Side-chain changes in a minibinder against plu3602

The target is the UPF0149 protein plu3602 from Photorhabdus laumondii subsp. laumondii. The site is a mostly helical surface with adjoining loops, where nonpolar side chains lie among many acidic ones.

Target sequence: MSIQNSLPDYQSFDETLHQQSVALTAAEMHGLISGLLCGGNRDSSWQVLVHDLANDGLAFSHPLAQKLRELREITFESLDDSNFAFGLLLPDEEDNVFERADALAGWVNHFLLGLGVAQPKFADRKEISEIIGDLRNIGLLGYEEGDDQEELSQALEEVLEYVQVAAQLCYIAFTEPKTVLIAKNDKPTLH

The starting binder, 85 residues long: PSKFEWLLMFSIHLMRALFQIIKEMKDSESEKAKKWKEAMSEAIFKIFEKHAPNYELFVKVFRESGENSEEDLLEVLAFIAELQQ

In silico complex, binder last:
């Protein structure tokens, strides 16, 4: 039985990032970390990328750095758990639907960035390349403020379900198949 | 294209990719691999069930979704039939 911590509260985590002048939202940060993990990143190189993108190349405070490592650990455990338990860090469904839509697009765009950094040869797999292309289109989708909010909310949840499964599939496809397929005790380790 | 057309094509691309990965794992005997194959099979089945009421549209869009789509459609339909046993 794996021990799985829940994702942090979105608003609290997002406010922490904002208060420390970090240039990524909570959704964007989680998307980036998730993409790196799905692409096979396991060493500490994710920190350099996050520092460059979000903090002008500077390291984070000790408490924030620890929270980011914990987020990465929780995310890795959910992706590596065979129960398809992976979820996205987004504003609550009951919150502003436009904010949630923007957060999903930001999550997807940063997921693709992390995936591309960690797995630059993703295009070599045709079916996965099609999934990545679909994710690009999702990251470019817009809404208009005049849109029916109930219809937008329903469409958003369908897209969210798609993204959750697509990310999990990327993890399975790009994580070492022989470590995943061969040994029941063979767990990848983060560094 | 409308949001519905994009969602159906996205769902079909996902179904085809899931099926391809399941085939790549066919000889895997670990409990982790078995659970992943079960979860991916459930995702394929859910996509099919959502679109089965408009089967003609599903088949049409599937045939437009890429190379070898006719052969893949037949294999996926056979696979889904086995899941229902």
């Amino acid at each position: 039985m794996s021990i799985q911590n829940s994702l942090p509260d979105y608003q609290s985590f997002d406010e922490t990032l904002h208060q420390q002048s970090v240039a990524l939202t909570a959704a964007e940060m989680h998307g980036l970390i998730s993409g790196l993990l799905c692409g096979g990143n396991r060493d500490s190189s994710w920190q350099v990328l996050v520092h460059d993108l979000a903090n002008d190349g500077l390291a984070f405070s000790h408490p924030l750095a620890q929270k980011l490592r914990e987020l990465r650990e929780i995310t890795f455990e959910s992706l590596d758990d065979s129960n398809f338990a992976f979820g996205l860090l987004l504003p609550d469904e009951e919150d502003n639907v436009f904010e949630r839509a923007d957060a999903l697009a930001g999550w997807v765009n940063h997921f693709l960035l992390g995936l591309g950094v960690a797995q630059p040869k993703f295009a070599d797999r045709k079916e996965i390349s099609e999934i990545i292309g679909d994710l690009r289109n999702i990251g470019l989708l817009g809404y208009e403020e005049g849109d029916d909010q109930e219809e937008l909310s329903q469409a958003l949840e369908e897209v969210l379900e798609y993204v959750q499964v697509a990310a999990q599939l990327c993890y399975i496809a790009f994580t070492e198949p022989k470590t995943v397929l061969i040994a029941k005790n063979d767990k990848p380790t983060l560094h | 294209p409308s949001k519905f057309e994009w969602l159906l094509m996205f769902s079909i691309h996902l179904m085809r990719a899931l099926f391809q990965i399941i085939k790549e794992m066919k000889d895997s005997e670990s409990e982790k691999a078995k659970k992943w194959k079960e979860a991916m099979s459930e995702a394929i089945f859910k996509i099919f069930e959502k679109h089965a009421p408009n089967y003609e549209l599903f088949v049409k869009v599937f045939r437009e979704s890429g190379e070898n789509s006719e052969e893949d459609l037949l294999e996926v339909l056979a696979f889904i039939a086995e899941l229902q046993q």

All structures and binding effects described here come from computation rather than measurement. Each candidate is made from the best design so far, called the template, and compared with it.

How does W6H+H13A perform against the starting template? In the binder's first helix, W6 rests on target N137 and L141, while H13 touches target E130 and hydrogen-bonds to D134. The candidate is predicted to fall far short, and the template stays. No reliable bound arrangement emerges, so new contacts cannot be described. Losing either the broad tryptophan ring or the histidine hydrogen bond could be responsible.

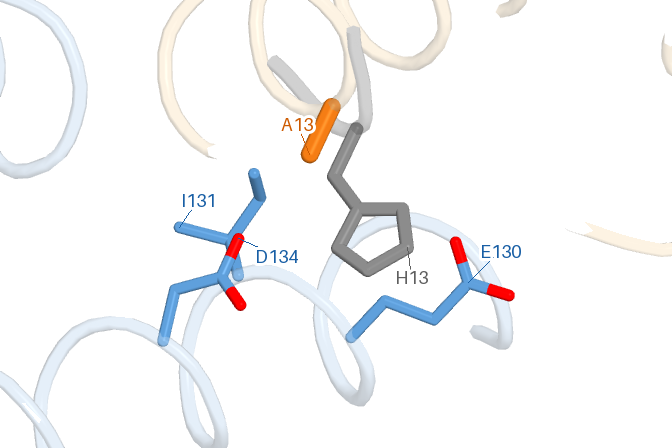
H13A beside target E130, I131 and D134, with the old side chain gray, the new one orange and target residues blue. The close-ups each come from a single predicted structure, whose polar contacts are dashed; the text counts only contacts that most of the models share.

Does L14W help or harm predicted binding? Binder L14, in the first helix, nestles among target I131, Y162, V165 and A166. The change is predicted to do great harm and is dropped. Tryptophan keeps target Y162 and V165 and reaches L169, but leaves I131 and A166, while binder H13 and W36 also lose contacts. The ring is probably too bulky for this nonpolar hollow.

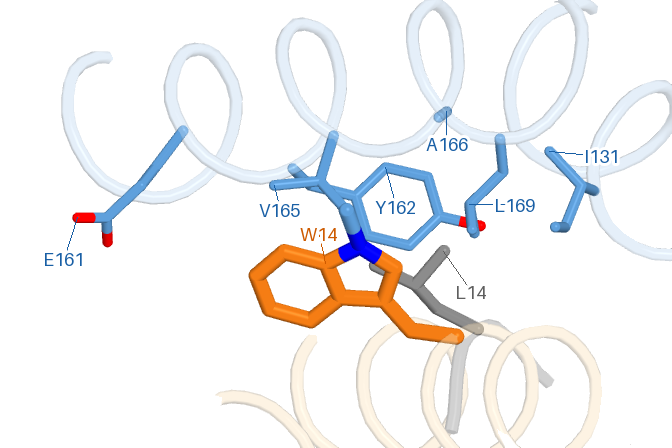
L14W among target I131, E161, Y162, V165, A166 and L169.

Would a colleague be justified in expecting poorer binding from A17L? Binder A17, a helical turn further along, touches target E127 and I131. No, predicted binding is comparable, and the template stays. Leucine meets target E127, I128 and L169 but leaves I131, so the larger side chain seems merely to trade contacts.

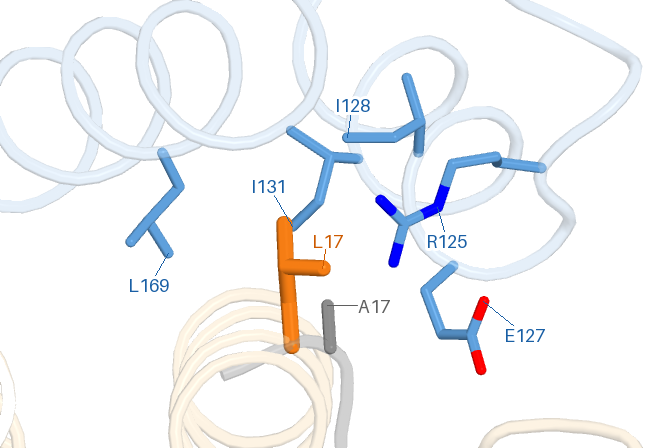
A17L near target R125, E127, I128, I131 and L169.

How tightly is K3I+H13W+M40V expected to bind compared with the template? Binder K3 grazes target D147, binder H13 meets target E130 and D134, and binder M40, in the second helix, leans on target F84. Binding is modelled as far weaker, and the candidate is discarded. Its placement is too uncertain to assign contacts. Both candidates that replace H13 fare badly, which suggests that its hydrogen bond matters, but neither isolates that change.

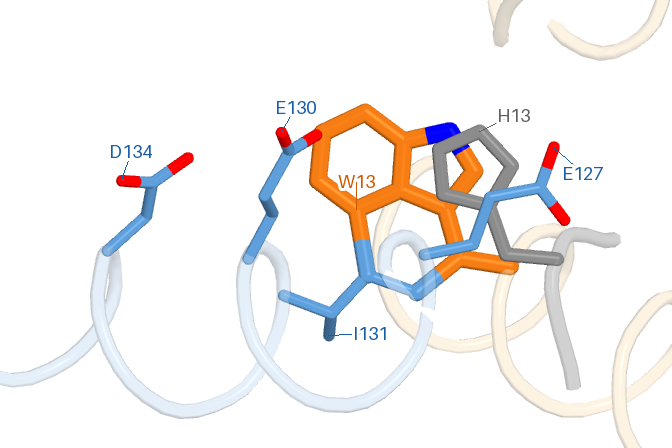
H13W beside target E127, E130, I131 and D134.

What does K3R+E24F do to recognition of the target? At opposite ends of the binder's first helix, K3 brushes target D147 and E24 forms a salt bridge with target R125. Predicted recognition is essentially the same, so neither change is kept. Arginine pairs with target D147, hydrogen-bonds to the E151 backbone and touches L152 and A155. Phenylalanine lies against target E127 and I182. The salt bridge gained may offset the one lost.

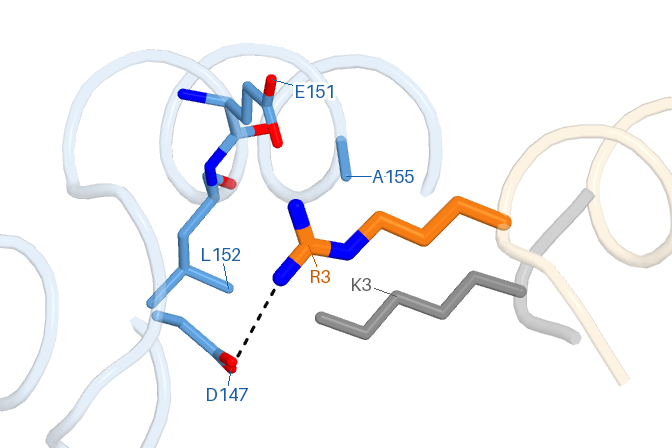
K3R near target D147, E151, L152 and A155.

How does F10H+E24Q+M25L measure up? In the first helix, binder F10 sits against target D134, I138 and Y162, binder E24 pairs with target R125, and binder M25 skims target I172. The candidate is expected to match the template, which stays. Histidine retains target D134 and Y162, glutamine hydrogen-bonds to target R125 and E127, and leucine still only skims I172. Each replacement seems to preserve much of the old residue's role.

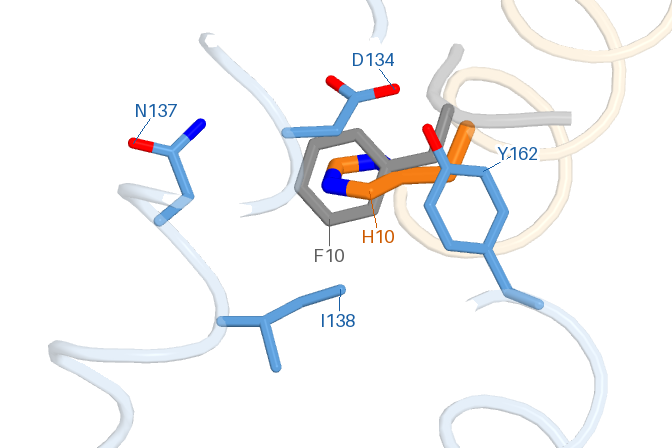
F10H beside target D134, N137, I138 and Y162.

Is E29W a help or a hindrance? Binder E29 lies in the loop after the first helix and has no lasting contact with the target. The change hinders predicted binding and is left behind. Tryptophan reaches target K178, L181 and I182, and its backbone hydrogen-bonds to that of A183. Meanwhile, binder K50 loses its salt bridge to target E158, and binder Q20 leaves target E127. Gripping the target's tail may come at the expense of the main site.

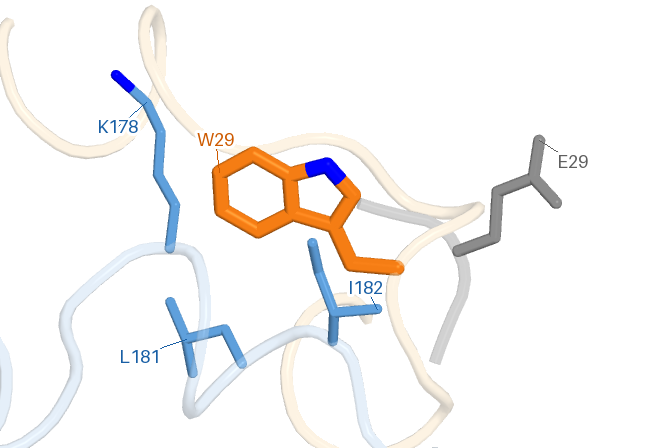
E29W near target K178, L181 and I182.

Does the prediction bear out a colleague's guess that L14F+S28I+K35H trails the template? Binder L14 fills the hollow lined by target I131, Y162, V165 and A166. In the binder's loop, S28 grazes target L181, and in its second helix, K35 touches target S82. Yes, predicted binding is far poorer, and the template stands. Phenylalanine meets target I131, V165 and L169 but loses Y162 and A166. Isoleucine finds target K178 and I182, while histidine hardly reaches S82. The result echoes L14W and suggests that aromatic bulk fits badly here, although the other changes may contribute.

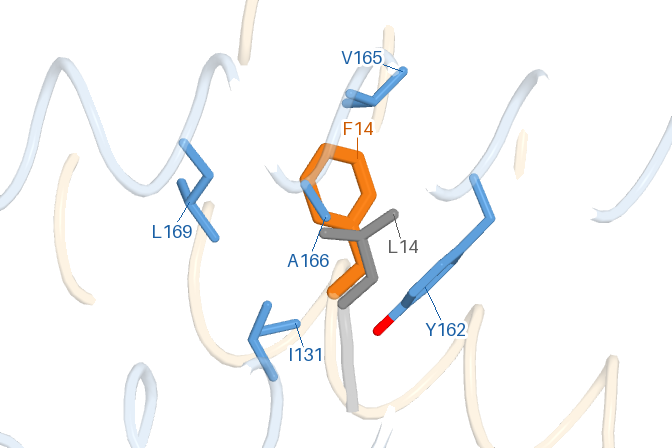
L14F among target I131, Y162, V165, A166 and L169.

How does modelled binding by L7F+A43Q compare with the template's? Binder L7, in the first helix, touches target E158, and binder A43, in the second, scarcely reaches target V165. The candidate is predicted to bind more tightly and becomes the template. Phenylalanine spreads over target E158, V159 and Y162, while glutamine extends to target F84 and V165. Both larger side chains plausibly fill unused space, but their contributions cannot be separated.

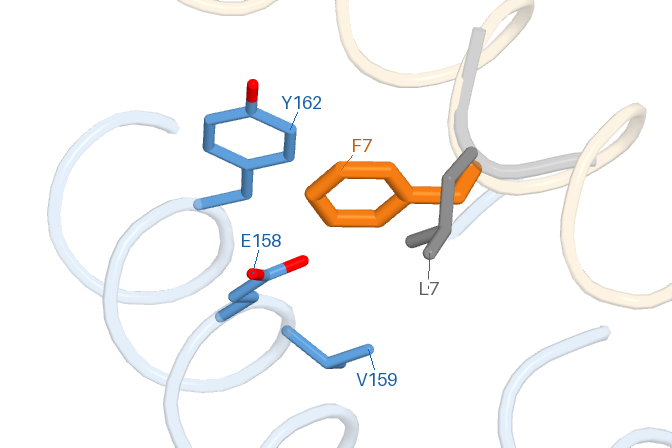
L7F beside target E158, V159 and Y162.

How is recognition affected by F10L+S11R+S28D? In this template, binder F10 contacts target D134, Y162 and A166, its helical neighbor S11 touches target Y162, and binder S28 hydrogen-bonds from the loop to the backbone of target V180. Predicted recognition improves, and all three changes are carried forward. The binder shifts on the target, with leucine retaining D134 and Y162 and aspartate just brushing target P177. Arginine lies along target Y162, forms salt bridges with E158 and E161, and hydrogen-bonds to the E158 backbone. A long, positive side chain suits this acidic patch and may explain the gain, though it is never tested alone.

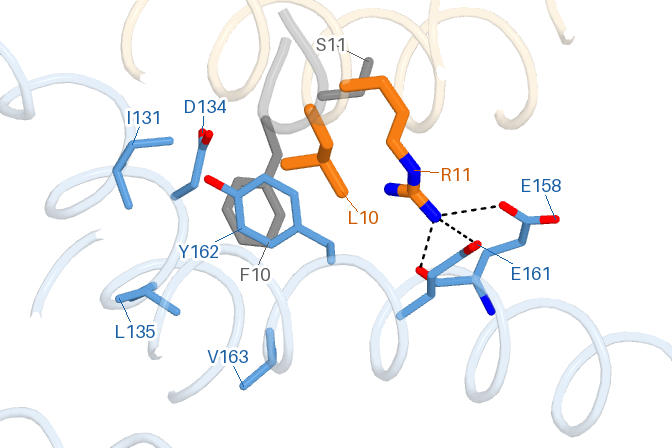
F10L and S11R near target I131, D134, L135, E158, E161, Y162 and V163.

How does S65T perform against the updated template? Binder S65, in the third helix, makes only glancing contact with target E130. The candidate is predicted to match the template and is not adopted. Threonine's contact is just as faint, so its extra methyl group probably has little to rest on.

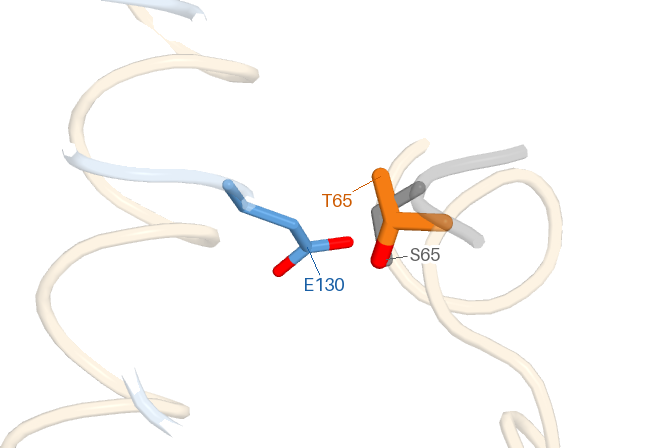
S65T near target E130.

Does I21L help or harm? Binder I21, in the first helix, sits on target L169. The change does neither in the prediction, and isoleucine stays. Leucine touches target L169, I172 and A173, but the wider contact brings no clear benefit. Either branched nonpolar side chain appears adequate.

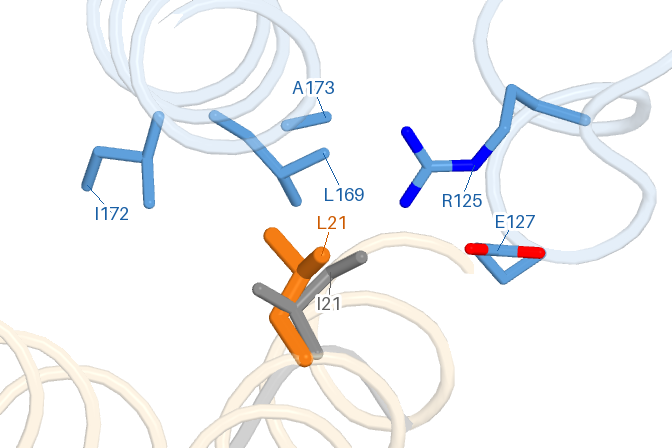
I21L beside target R125, E127, L169, I172 and A173.

If a colleague expects poorer binding from L18A, should we agree? Binder L18, also in the first helix, contacts target F84 and L169. No, predicted binding is slightly stronger, and this candidate becomes the template. Alanine keeps only target L169, which binder L14 and M40 now also reach, and binder R16 gains a salt bridge with target E130. The smaller side chain may let its neighbors settle closer.

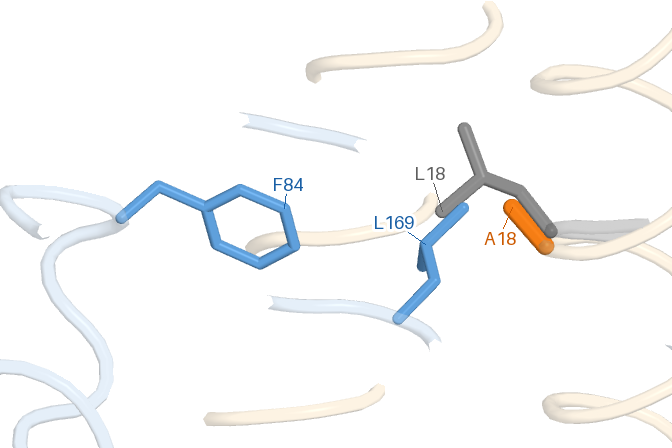
L18A beside target F84 and L169.

How strongly is W36F predicted to bind relative to this template? Binder W36, in the second helix, spans target D80, D81, S82, F84, Q168, Y171, I172 and E176. The candidate is modelled to bind about as well, so tryptophan remains. Phenylalanine retains target D80, D81, S82 and I172, suggesting that a smaller aromatic ring covers enough of this patch.

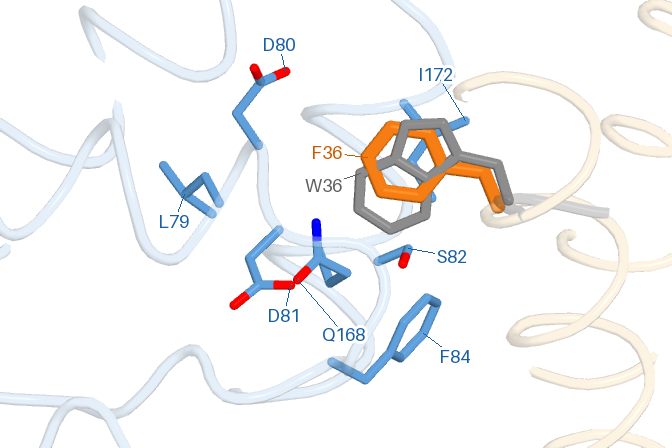
W36F among target L79, D80, D81, S82, F84, Q168 and I172.

What effect does M25W have on recognition? Binder M25, near the end of the first helix, lightly touches target I172 and E176. Predicted recognition looks much the same, and the template stays. Tryptophan lies against target I172 and P177, while binder I21 moves from target L169 to I172. This rearrangement at the rim may add too little to matter.

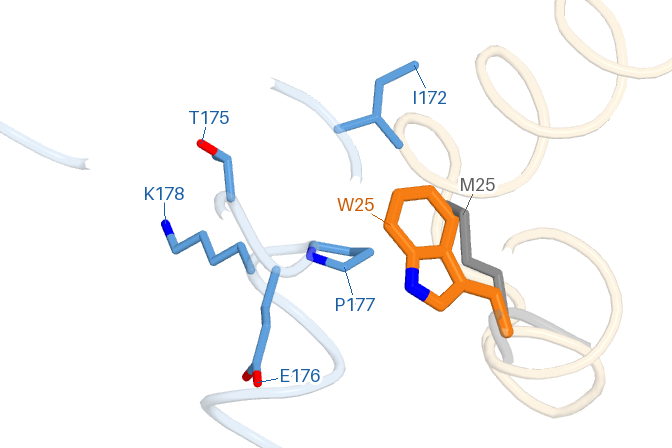
M25W near target I172, T175, E176, P177 and K178.

The best design overall carries L7F+F10L+S11R+L18A+S28D+A43Q and is predicted to bind far better than the starting binder.

Its sequence: PSKFEWFLMLRIHLMRAAFQIIKEMKDDESEKAKKWKEAMSEQIFKIFEKHAPNYELFVKVFRESGENSEEDLLEVLAFIAELQQ

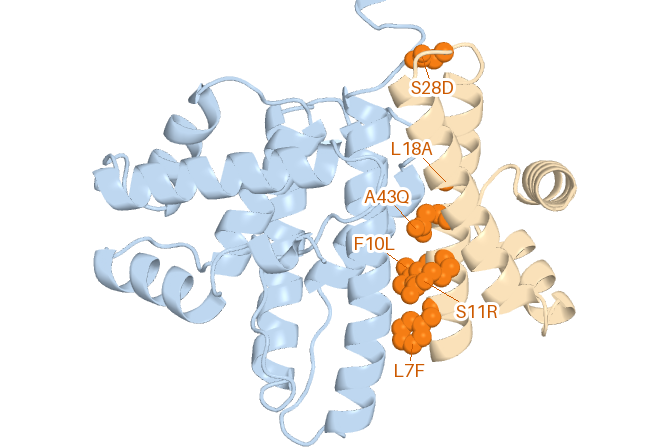
The whole final complex, with the target pale blue, the binder pale orange and side chains that differ from the start as orange spheres.

Against this target, the predictions favor a first helix whose nonpolar side chains are sized to their places. On the binder, that means leucine at 14 against target I131, Y162 and V165, isoleucine or leucine at 21, and, by a slight margin, alanine at 18. The best design also places binder F7 against target A155 and E158, and binder L10 against target Y162, though both arrive with other changes. The second helix covers the region around target F84 and I172 with binder M40, Q43 and an aromatic ring at 36.

Around this core, the favored design answers the target's acids with positive or hydrogen-bonding groups. Binder R11, K46 and K50 face the patch formed by target E158 and E161, and binder H13 bonds to target D134. The predictions argue against aromatic bulk at binder position 14, tryptophan at loop position 29 and, less certainly, replacing H13. Extra contacts at the rim are not in themselves a reason to expect tighter binding.